The target is chorismate mutase from Andreprevotia.

Target sequence: MSEAAVSTEHPLAPLRSQIDEIDAQLLQLLARRFVLTDEVGHYKAQQGLPPVDAEREAAQMVRIAERATALQVDPQLAQQWFRLVIDRVVQRHREIADQQHPVA

Starting binder sequence: SEAEAKQKFLNAIDKMIVLARKIAKGDPKLQRLGNRTLALMLFGKFKEAKKVFDEFIKEAEKKGRDPEAIKRIKEEFEKAIKAGQ

Predicted complex (target, then binder):
């Protein structure tokens, strides 16, 4: 058991290990992204700006689709993925605003 | 090399993100100070980041946060500063 592959190896194990590592890297990038978007949320709360910026979001979705296409990634999938992320960021921005202006 | 320095910097940042969240334990003031430190680091504003980081550490000590976690985030901060310069 401790030496060479004595039993039949699962033929997908090496591929799944690399996929798991990619997933970890994606989560690390997402964590860094949330550091920056939290800072944006604090700025918005301080300036009285709303959590949603529709013009920024629309421009962002255009750029996401262009970058996905250049990378041979389905642009609709990329936009759906970033929609989930952005919706969570907007929710976080509402939470930050409530922390600075708590309702009595 | 530049690539190696950037990799070391980002590795330290990633460790700081985890440690800062552990130290904050959902406390709003610690969350704000930790996040602002990290954002300033990512923008390369190291003097400002140091000032906010010192405030983060003082508040963490005041709130009795784990001394080992505080020691480790200080180490990662110094690694990040050194690699980022």
């Amino acid at each position: 058991m401790s030496e060479a592959a004595v039993s039949t190896e699962h033929p997908l194990a090496p591929l799944r290990s690399q996929i798991d590592e990619i997933d970890a890297q994606l989560l690390q990038l997402l964590a860094r992204r949330f550091v920056l978007t939290d800072e944006v949320g604090h700025y918005k709360a301080q300036q009285g700006l709303p959590p949603v910026d529709a013009e920024r979001e629309a421009a962002q979705m255009v750029r996401i689709a262009e970058r996905a296409t250049a990378l041979q990634v389905d642009p609709q999938l990329a936009q759906q993925w970033f929609r989930l992320v952005i919706d969570r960021v907007v929710q976080r921005h509402r939470e930050i605003a409530d922390q600075q202006h708590p309702v009595a | 090399s530049e690539a190696e320095a950037k990799q070391k910097f980002l590795n330290a940042i990633d460790k700081m993100i985890v440690l800062a969240r552990k130290i904050a334990k959902g406390d709003p003031k610690l969350q704000r100070l930790g996040n602002r430190t990290l954002a300033l680091m990512l923008f390369g504003k190291f003097k400002e980041a140091k000032k906010v980081f010192d405030e983060f550490i003082k508040e963490a000590e005041k709130k009795g946060r784990d001394p080992e976690a505080i020691k480790r985030i200080k180490e990662e901060f110094e690694k990040a500063i050194k690699a980022g310069q």

All structures and binding effects described here are computed, not measured.

What happens on mutating binder isoleucine 17 and leucine 42 to tryptophan?

Result: The variant is predicted to bind far worse, with no reliable pose. In the parent sequence, Ile17 on helix 1 rests against target Ala31, Arg32 and Val35, while Leu42 on helix 2 covers target Val35 and Leu36. Tryptophans are hydrophobic too, but may be too bulky here.

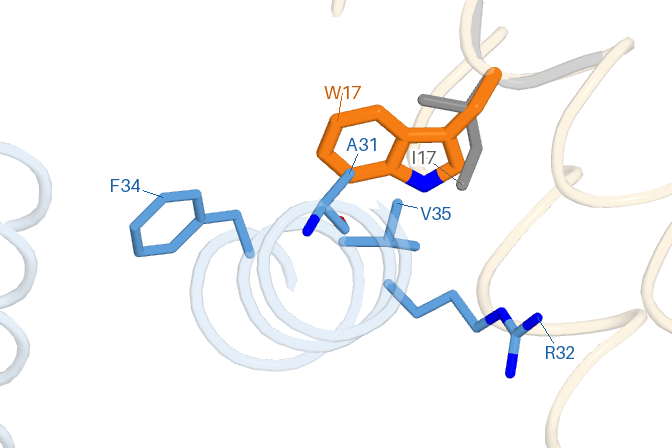
Isoleucine 17 to tryptophan, overlaid on the parent pose, with the old side chain gray, the new orange, and target Ala31, Arg32, Phe34 and Val35 blue. Here and below, any dashes link polar atoms that lie close in one sampled model; the text follows the consensus of the predictions, so the two can differ.

What if binder isoleucine 17 goes to glutamine and arginine 32 to tyrosine?

Result: The predicted effect is strongly negative, and the binder's placement becomes uncertain. Glutamine brings a polar amide to a nonpolar contact. Tyrosine cannot reproduce the salt bridge from binder Arg32, on helix 2, to target Glu39. Either could be responsible.

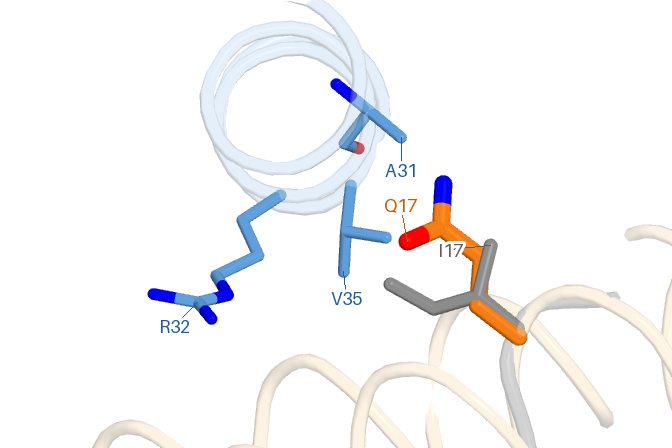
Isoleucine 17 to glutamine, overlaid on the parent pose beside target Ala31, Arg32 and Val35.

How does the binder fare with arginine 32 to methionine and asparagine 35 to phenylalanine?

Result: It is predicted to bind far worse and lacks a dependable pose. Methionine has no charge to offer target Glu39, and phenylalanine's side chain cannot replace the hydrogen bond from binder Asn35 to the backbone of target Val35. This region probably needs polar partners.

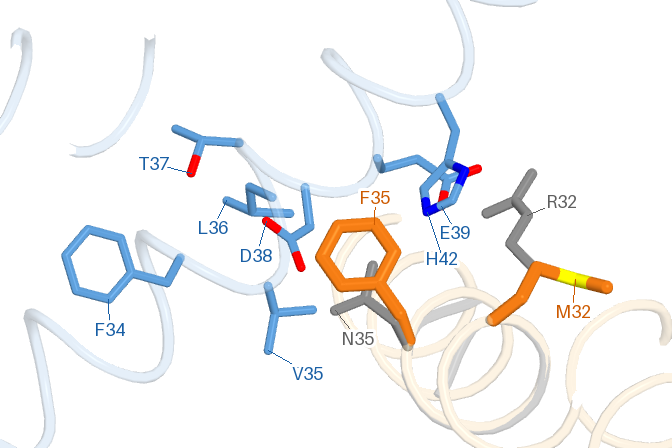
Arginine 32 to methionine and asparagine 35 to phenylalanine, overlaid on the parent pose near target Val35, Glu39 and His42.

What follows from mutating binder isoleucine 17 and leucine 38 to valine?

Result: The pair is predicted to impair binding severely, leaving no trustworthy pose. Both original residues touch target Val35, from different helices. Valine preserves their hydrophobicity but may be too short to fill the space.

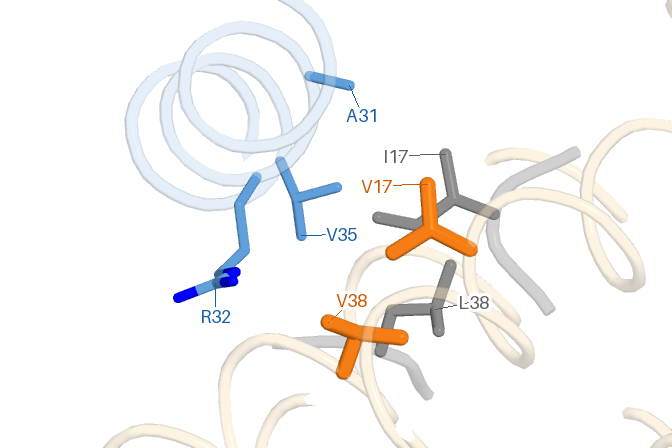
Isoleucine 17 and leucine 38 to valine, with target Ala31, Arg32 and Val35.

What about binder alanine 39 to valine with methionine 41 to leucine?

Result: Predicted binding is essentially unchanged, so the parent sequence stays. Binder Val39 keeps alanine's contact with target Glu39 and also reaches Val35, but binder Leu42 loses target Val35 and binder Phe43 loses target Leu36. Gains and losses may cancel. Neither residue at position 41 consistently touches the target.

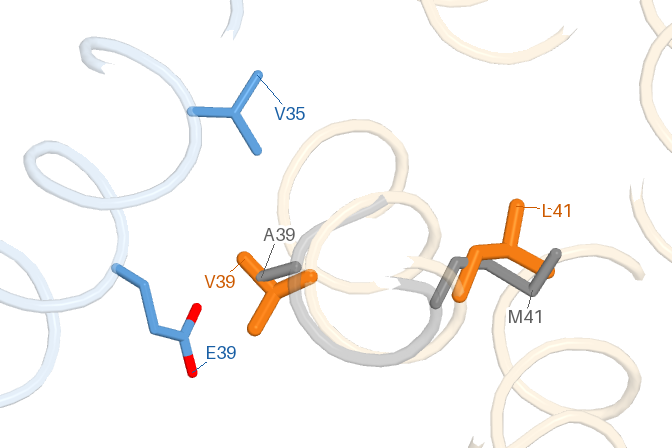
Alanine 39 to valine and methionine 41 to leucine, with target Val35 and Glu39.

How do binder leucine 10 to arginine and leucine 38 to tyrosine affect binding?

Result: The predicted effect is large and negative, with no credible pose. Leu10, on helix 1, lies against target Arg32, where another arginine could be repelled. Tyrosine may also crowd target Val35.

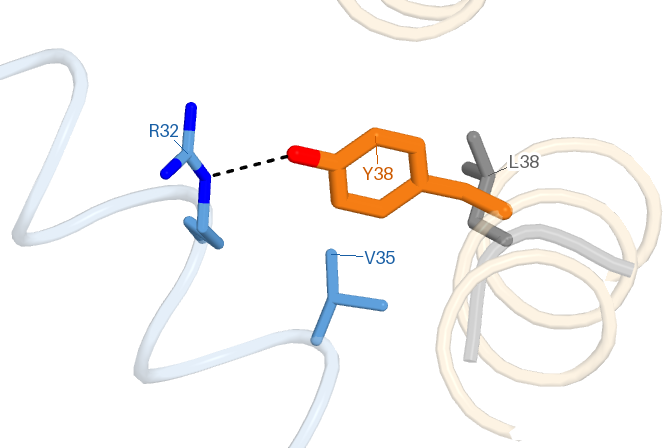
Leucine 38 to tyrosine, with target Arg32 and Val35.

What if binder arginine 36 goes to proline and isoleucine 73 to valine?

Result: This variant is predicted to bind better and becomes the parent sequence. Binder Arg36's salt bridge to target Glu39 gives way to proline packing against that residue, and binder Arg32 gains a hydrogen bond to target His42. Position 73, on helix 4, has no stable target contact before or after. Proline often distorts helices and might adjust helix 2 favorably here, but neither mutation is tested alone.

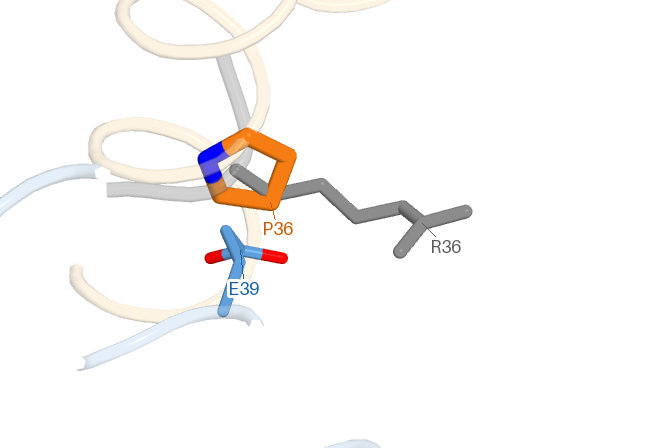
Arginine 36 to proline, with target Glu39.

What comes of binder leucine 10 to isoleucine with leucine 38 to asparagine?

Result: These mutations are predicted to impair binding greatly, and the pose is unresolved. Asparagine is a polar substitute for the leucine covering target Val35, while isoleucine's different branching may fit less well against target Arg32.

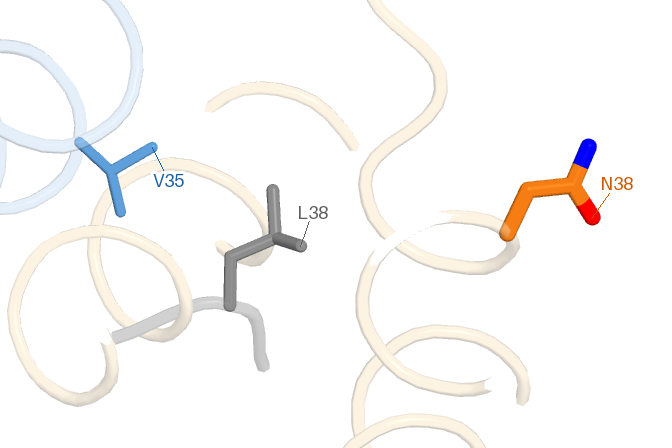
Leucine 38 to asparagine, overlaid on the parent pose beside target Val35.

How does the binder respond to isoleucine 17 to leucine plus arginine 32 to tyrosine?

Result: It is predicted to bind far worse and cannot be placed reliably. Tyrosine replaces an arginine that now both pairs with target Glu39 and hydrogen-bonds to target His42. That loss could suffice, so whether leucine alone would suit the patch around target Val35 remains open.

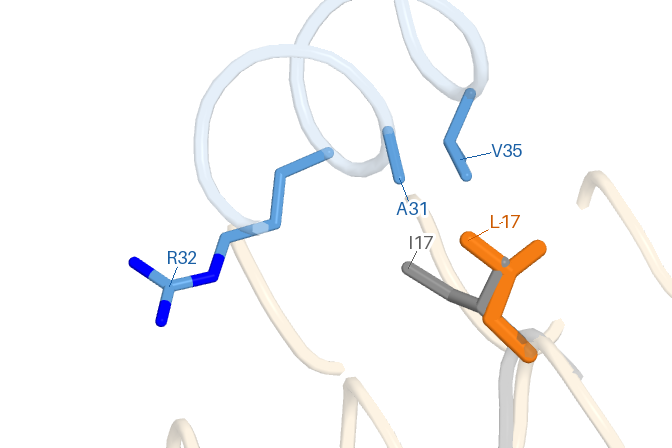
Isoleucine 17 to leucine, overlaid on the parent pose beside target Ala31, Arg32 and Val35.

What happens on mutating binder methionine 41 and phenylalanine 43 to leucine?

Result: The pair is predicted to improve binding, and both join Pro36 and Val73 in the parent sequence. Phe43 leaned on target Leu36, whereas neither new leucine keeps a regular target contact. The contacts do not explain the gain. Leucine's helix-forming tendency might help helix 2, although Leu41 brought no net benefit alongside Val39.

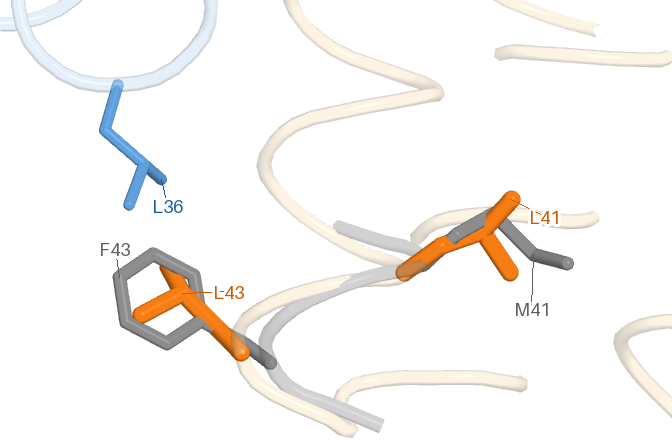
Methionine 41 and phenylalanine 43 to leucine, with target Leu36.

What about binder arginine 32 to glutamine with asparagine 35 to lysine?

Result: The predicted effect is strongly negative, without a convincing pose. In the parent sequence, Asn35 hydrogen-bonds to both target Glu39 and the backbone of target Val35. Lysine restores the positive charge that glutamine removes, but probably lacks the geometry to replace either original residue.

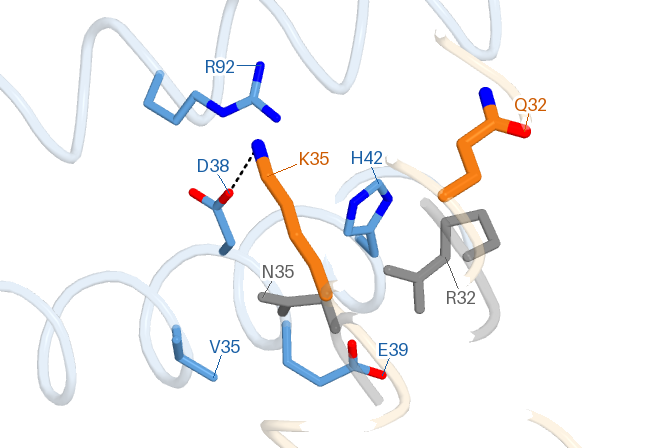
Arginine 32 to glutamine and asparagine 35 to lysine, with target Val35, Asp38, Glu39, His42 and Arg92.

What if binder leucine 10 goes to aspartate and proline 36 to tyrosine?

Result: The variant is predicted to bind far worse. Asp10 stays against target Arg32 and adds a salt bridge, binder Ile13 also reaches that arginine, and Tyr36 touches target Glu39 as proline did. However, binder Lys6 brings a like charge near target Arg32, and the hydrogen bonds from binder Arg32 to target His42 and binder Asn35 to target Glu39 disappear. These costs seem to outweigh the gains.

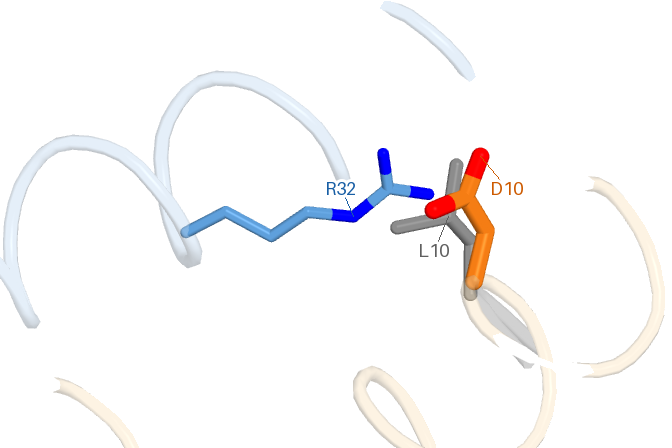
Leucine 10 to aspartate, with target Arg32.

How do binder leucine 10 to tyrosine and aspartate 14 to leucine fare?

Result: They are predicted to impair binding severely, and no clear pose emerges. Asp14, on helix 1, touches target Gln28 and forms a salt bridge with target Arg32. Leucine cannot supply that charge, and tyrosine may crowd the same arginine.

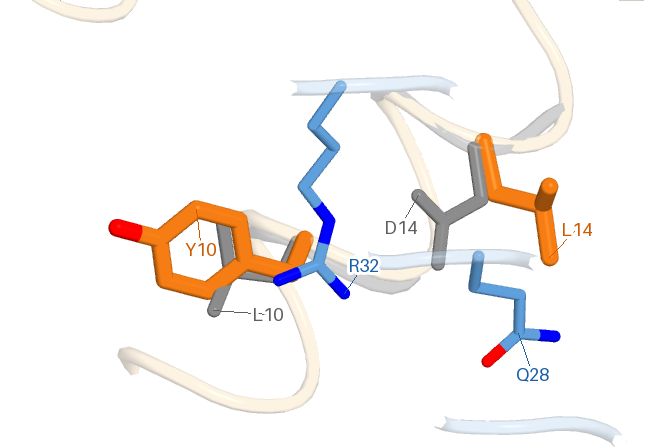
Leucine 10 to tyrosine and aspartate 14 to leucine, overlaid on the parent pose near target Gln28 and Arg32.

What follows from binder leucine 10 to glutamine and leucine 42 to glutamate?

Result: The predicted effect is sharply negative, with the pose left in doubt. Both nonpolar side chains become polar. Glutamate would sit against target Val35 and Leu36, which offer nothing to offset burying a charge, while glutamine may cover target Arg32 less well.

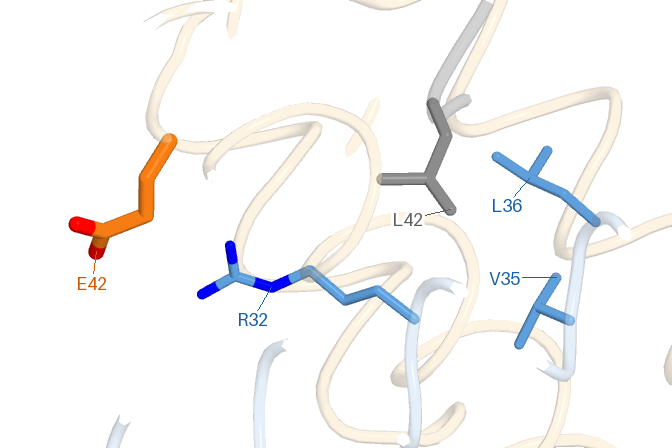
Leucine 42 to glutamate, overlaid on the parent pose near target Arg32, Val35 and Leu36.

What comes of binder leucine 10 to aspartate with aspartate 14 to glutamine?

Result: This variant is predicted to bind much worse. The salt bridge with target Arg32 passes to Asp10, but leucine's packing is lost, Gln14 retains only the contact with target Gln28, and the binder shifts. The acid's location appears to matter.

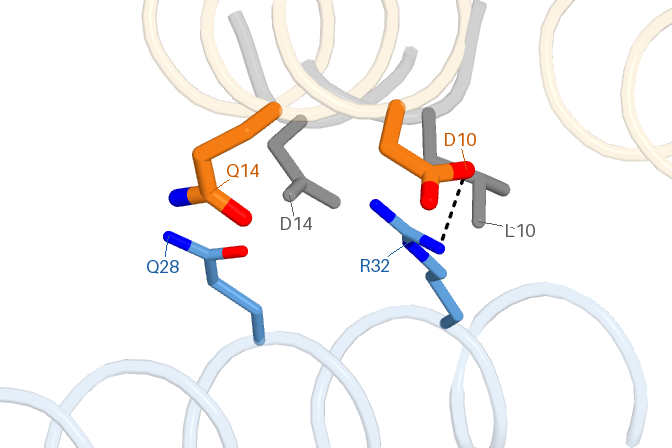
Leucine 10 to aspartate and aspartate 14 to glutamine, with target Gln28 and Arg32.

What about binder asparagine 35 to serine with leucine 42 to alanine?

Result: The pair is predicted to impair binding heavily, giving no dependable pose. Both side chains shrink. Serine may not reach asparagine's hydrogen-bond partners, and alanine probably leaves target Val35 and Leu36 poorly covered.

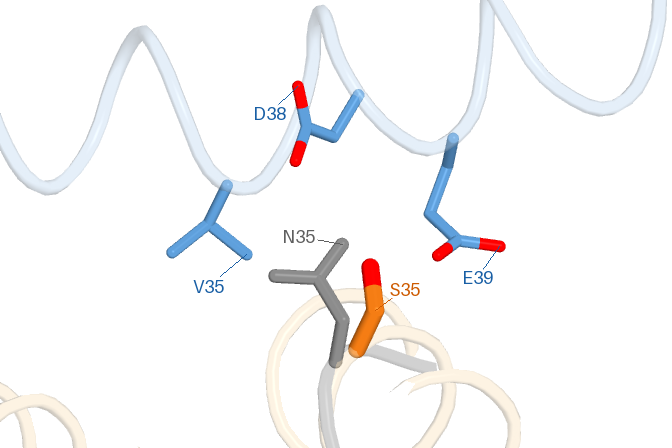
Asparagine 35 to serine, overlaid on the parent pose near target Val35, Asp38 and Glu39.

What if binder leucine 10 goes to aspartate and asparagine 35 to leucine?

Result: The predicted effect is strongly negative. Asp10 keeps contact with target Arg32 and forms a salt bridge, but Leu35 only grazes target Val35, Asp38 and Glu39. Leucine resembles asparagine in size, so the missing hydrogen bonds are a plausible cause, though every variant containing Asp10 has fared poorly.

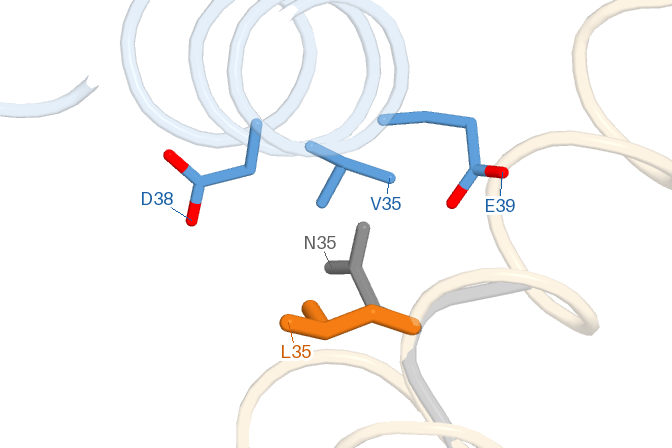
Asparagine 35 to leucine, with target Val35, Asp38 and Glu39.

How does the binder respond to arginine 21 to lysine plus arginine 32 to tyrosine?

Result: It is predicted to bind far worse, and its placement is unreliable. Arg21, on helix 1, has no persistent target contact, and lysine preserves its charge. Losing binder Arg32's interactions with target Glu39 and His42 is therefore the likelier cause, although it is not isolated.

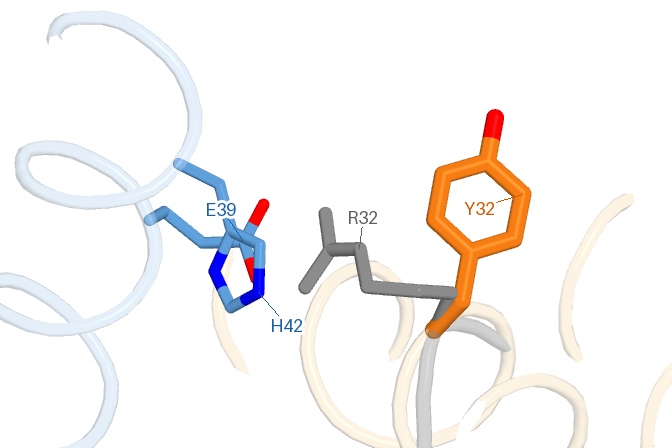
Arginine 32 to tyrosine, overlaid on the parent pose near target Glu39 and His42.

The best design carries arginine 36 to proline, methionine 41 to leucine, phenylalanine 43 to leucine and isoleucine 73 to valine. It has a confidently modelled interface and is predicted to bind far better than the start.

Final sequence: SEAEAKQKFLNAIDKMIVLARKIAKGDPKLQRLGNPTLALLLLGKFKEAKKVFDEFIKEAEKKGRDPEAIKRVKEEFEKAIKAGQ

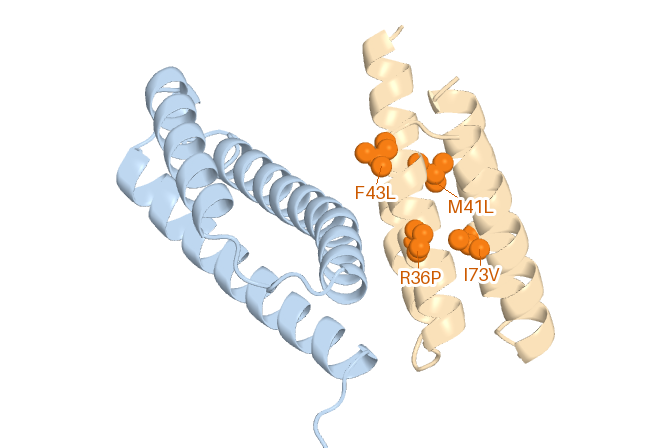
The final complex, with the target pale blue, the binder pale orange and the mutated side chains as orange spheres.

The predictions favor medium-sized aliphatic side chains over the target patch of Ala31, Arg32, Val35 and Leu36, supplied by binder Leu10, Ile17, Leu38 and Leu42. Around them, they favor well-placed polar partners: binder Asp14 for target Arg32, binder Arg32 for target Glu39 and His42, and binder Asn35 for target Glu39 and the Val35 backbone. Compact Pro36 and Ala39 on the binder rest against target Glu39, and neither a salt bridge from position 36 nor an aromatic ring at 43 appears necessary.

Because mutations come in pairs, these individual preferences are inferences. Together, the predictions argue against enlarging or shrinking the central leucines and isoleucine, making them polar, moving the acid from position 14 to 10, or replacing binder Arg32 or Asn35.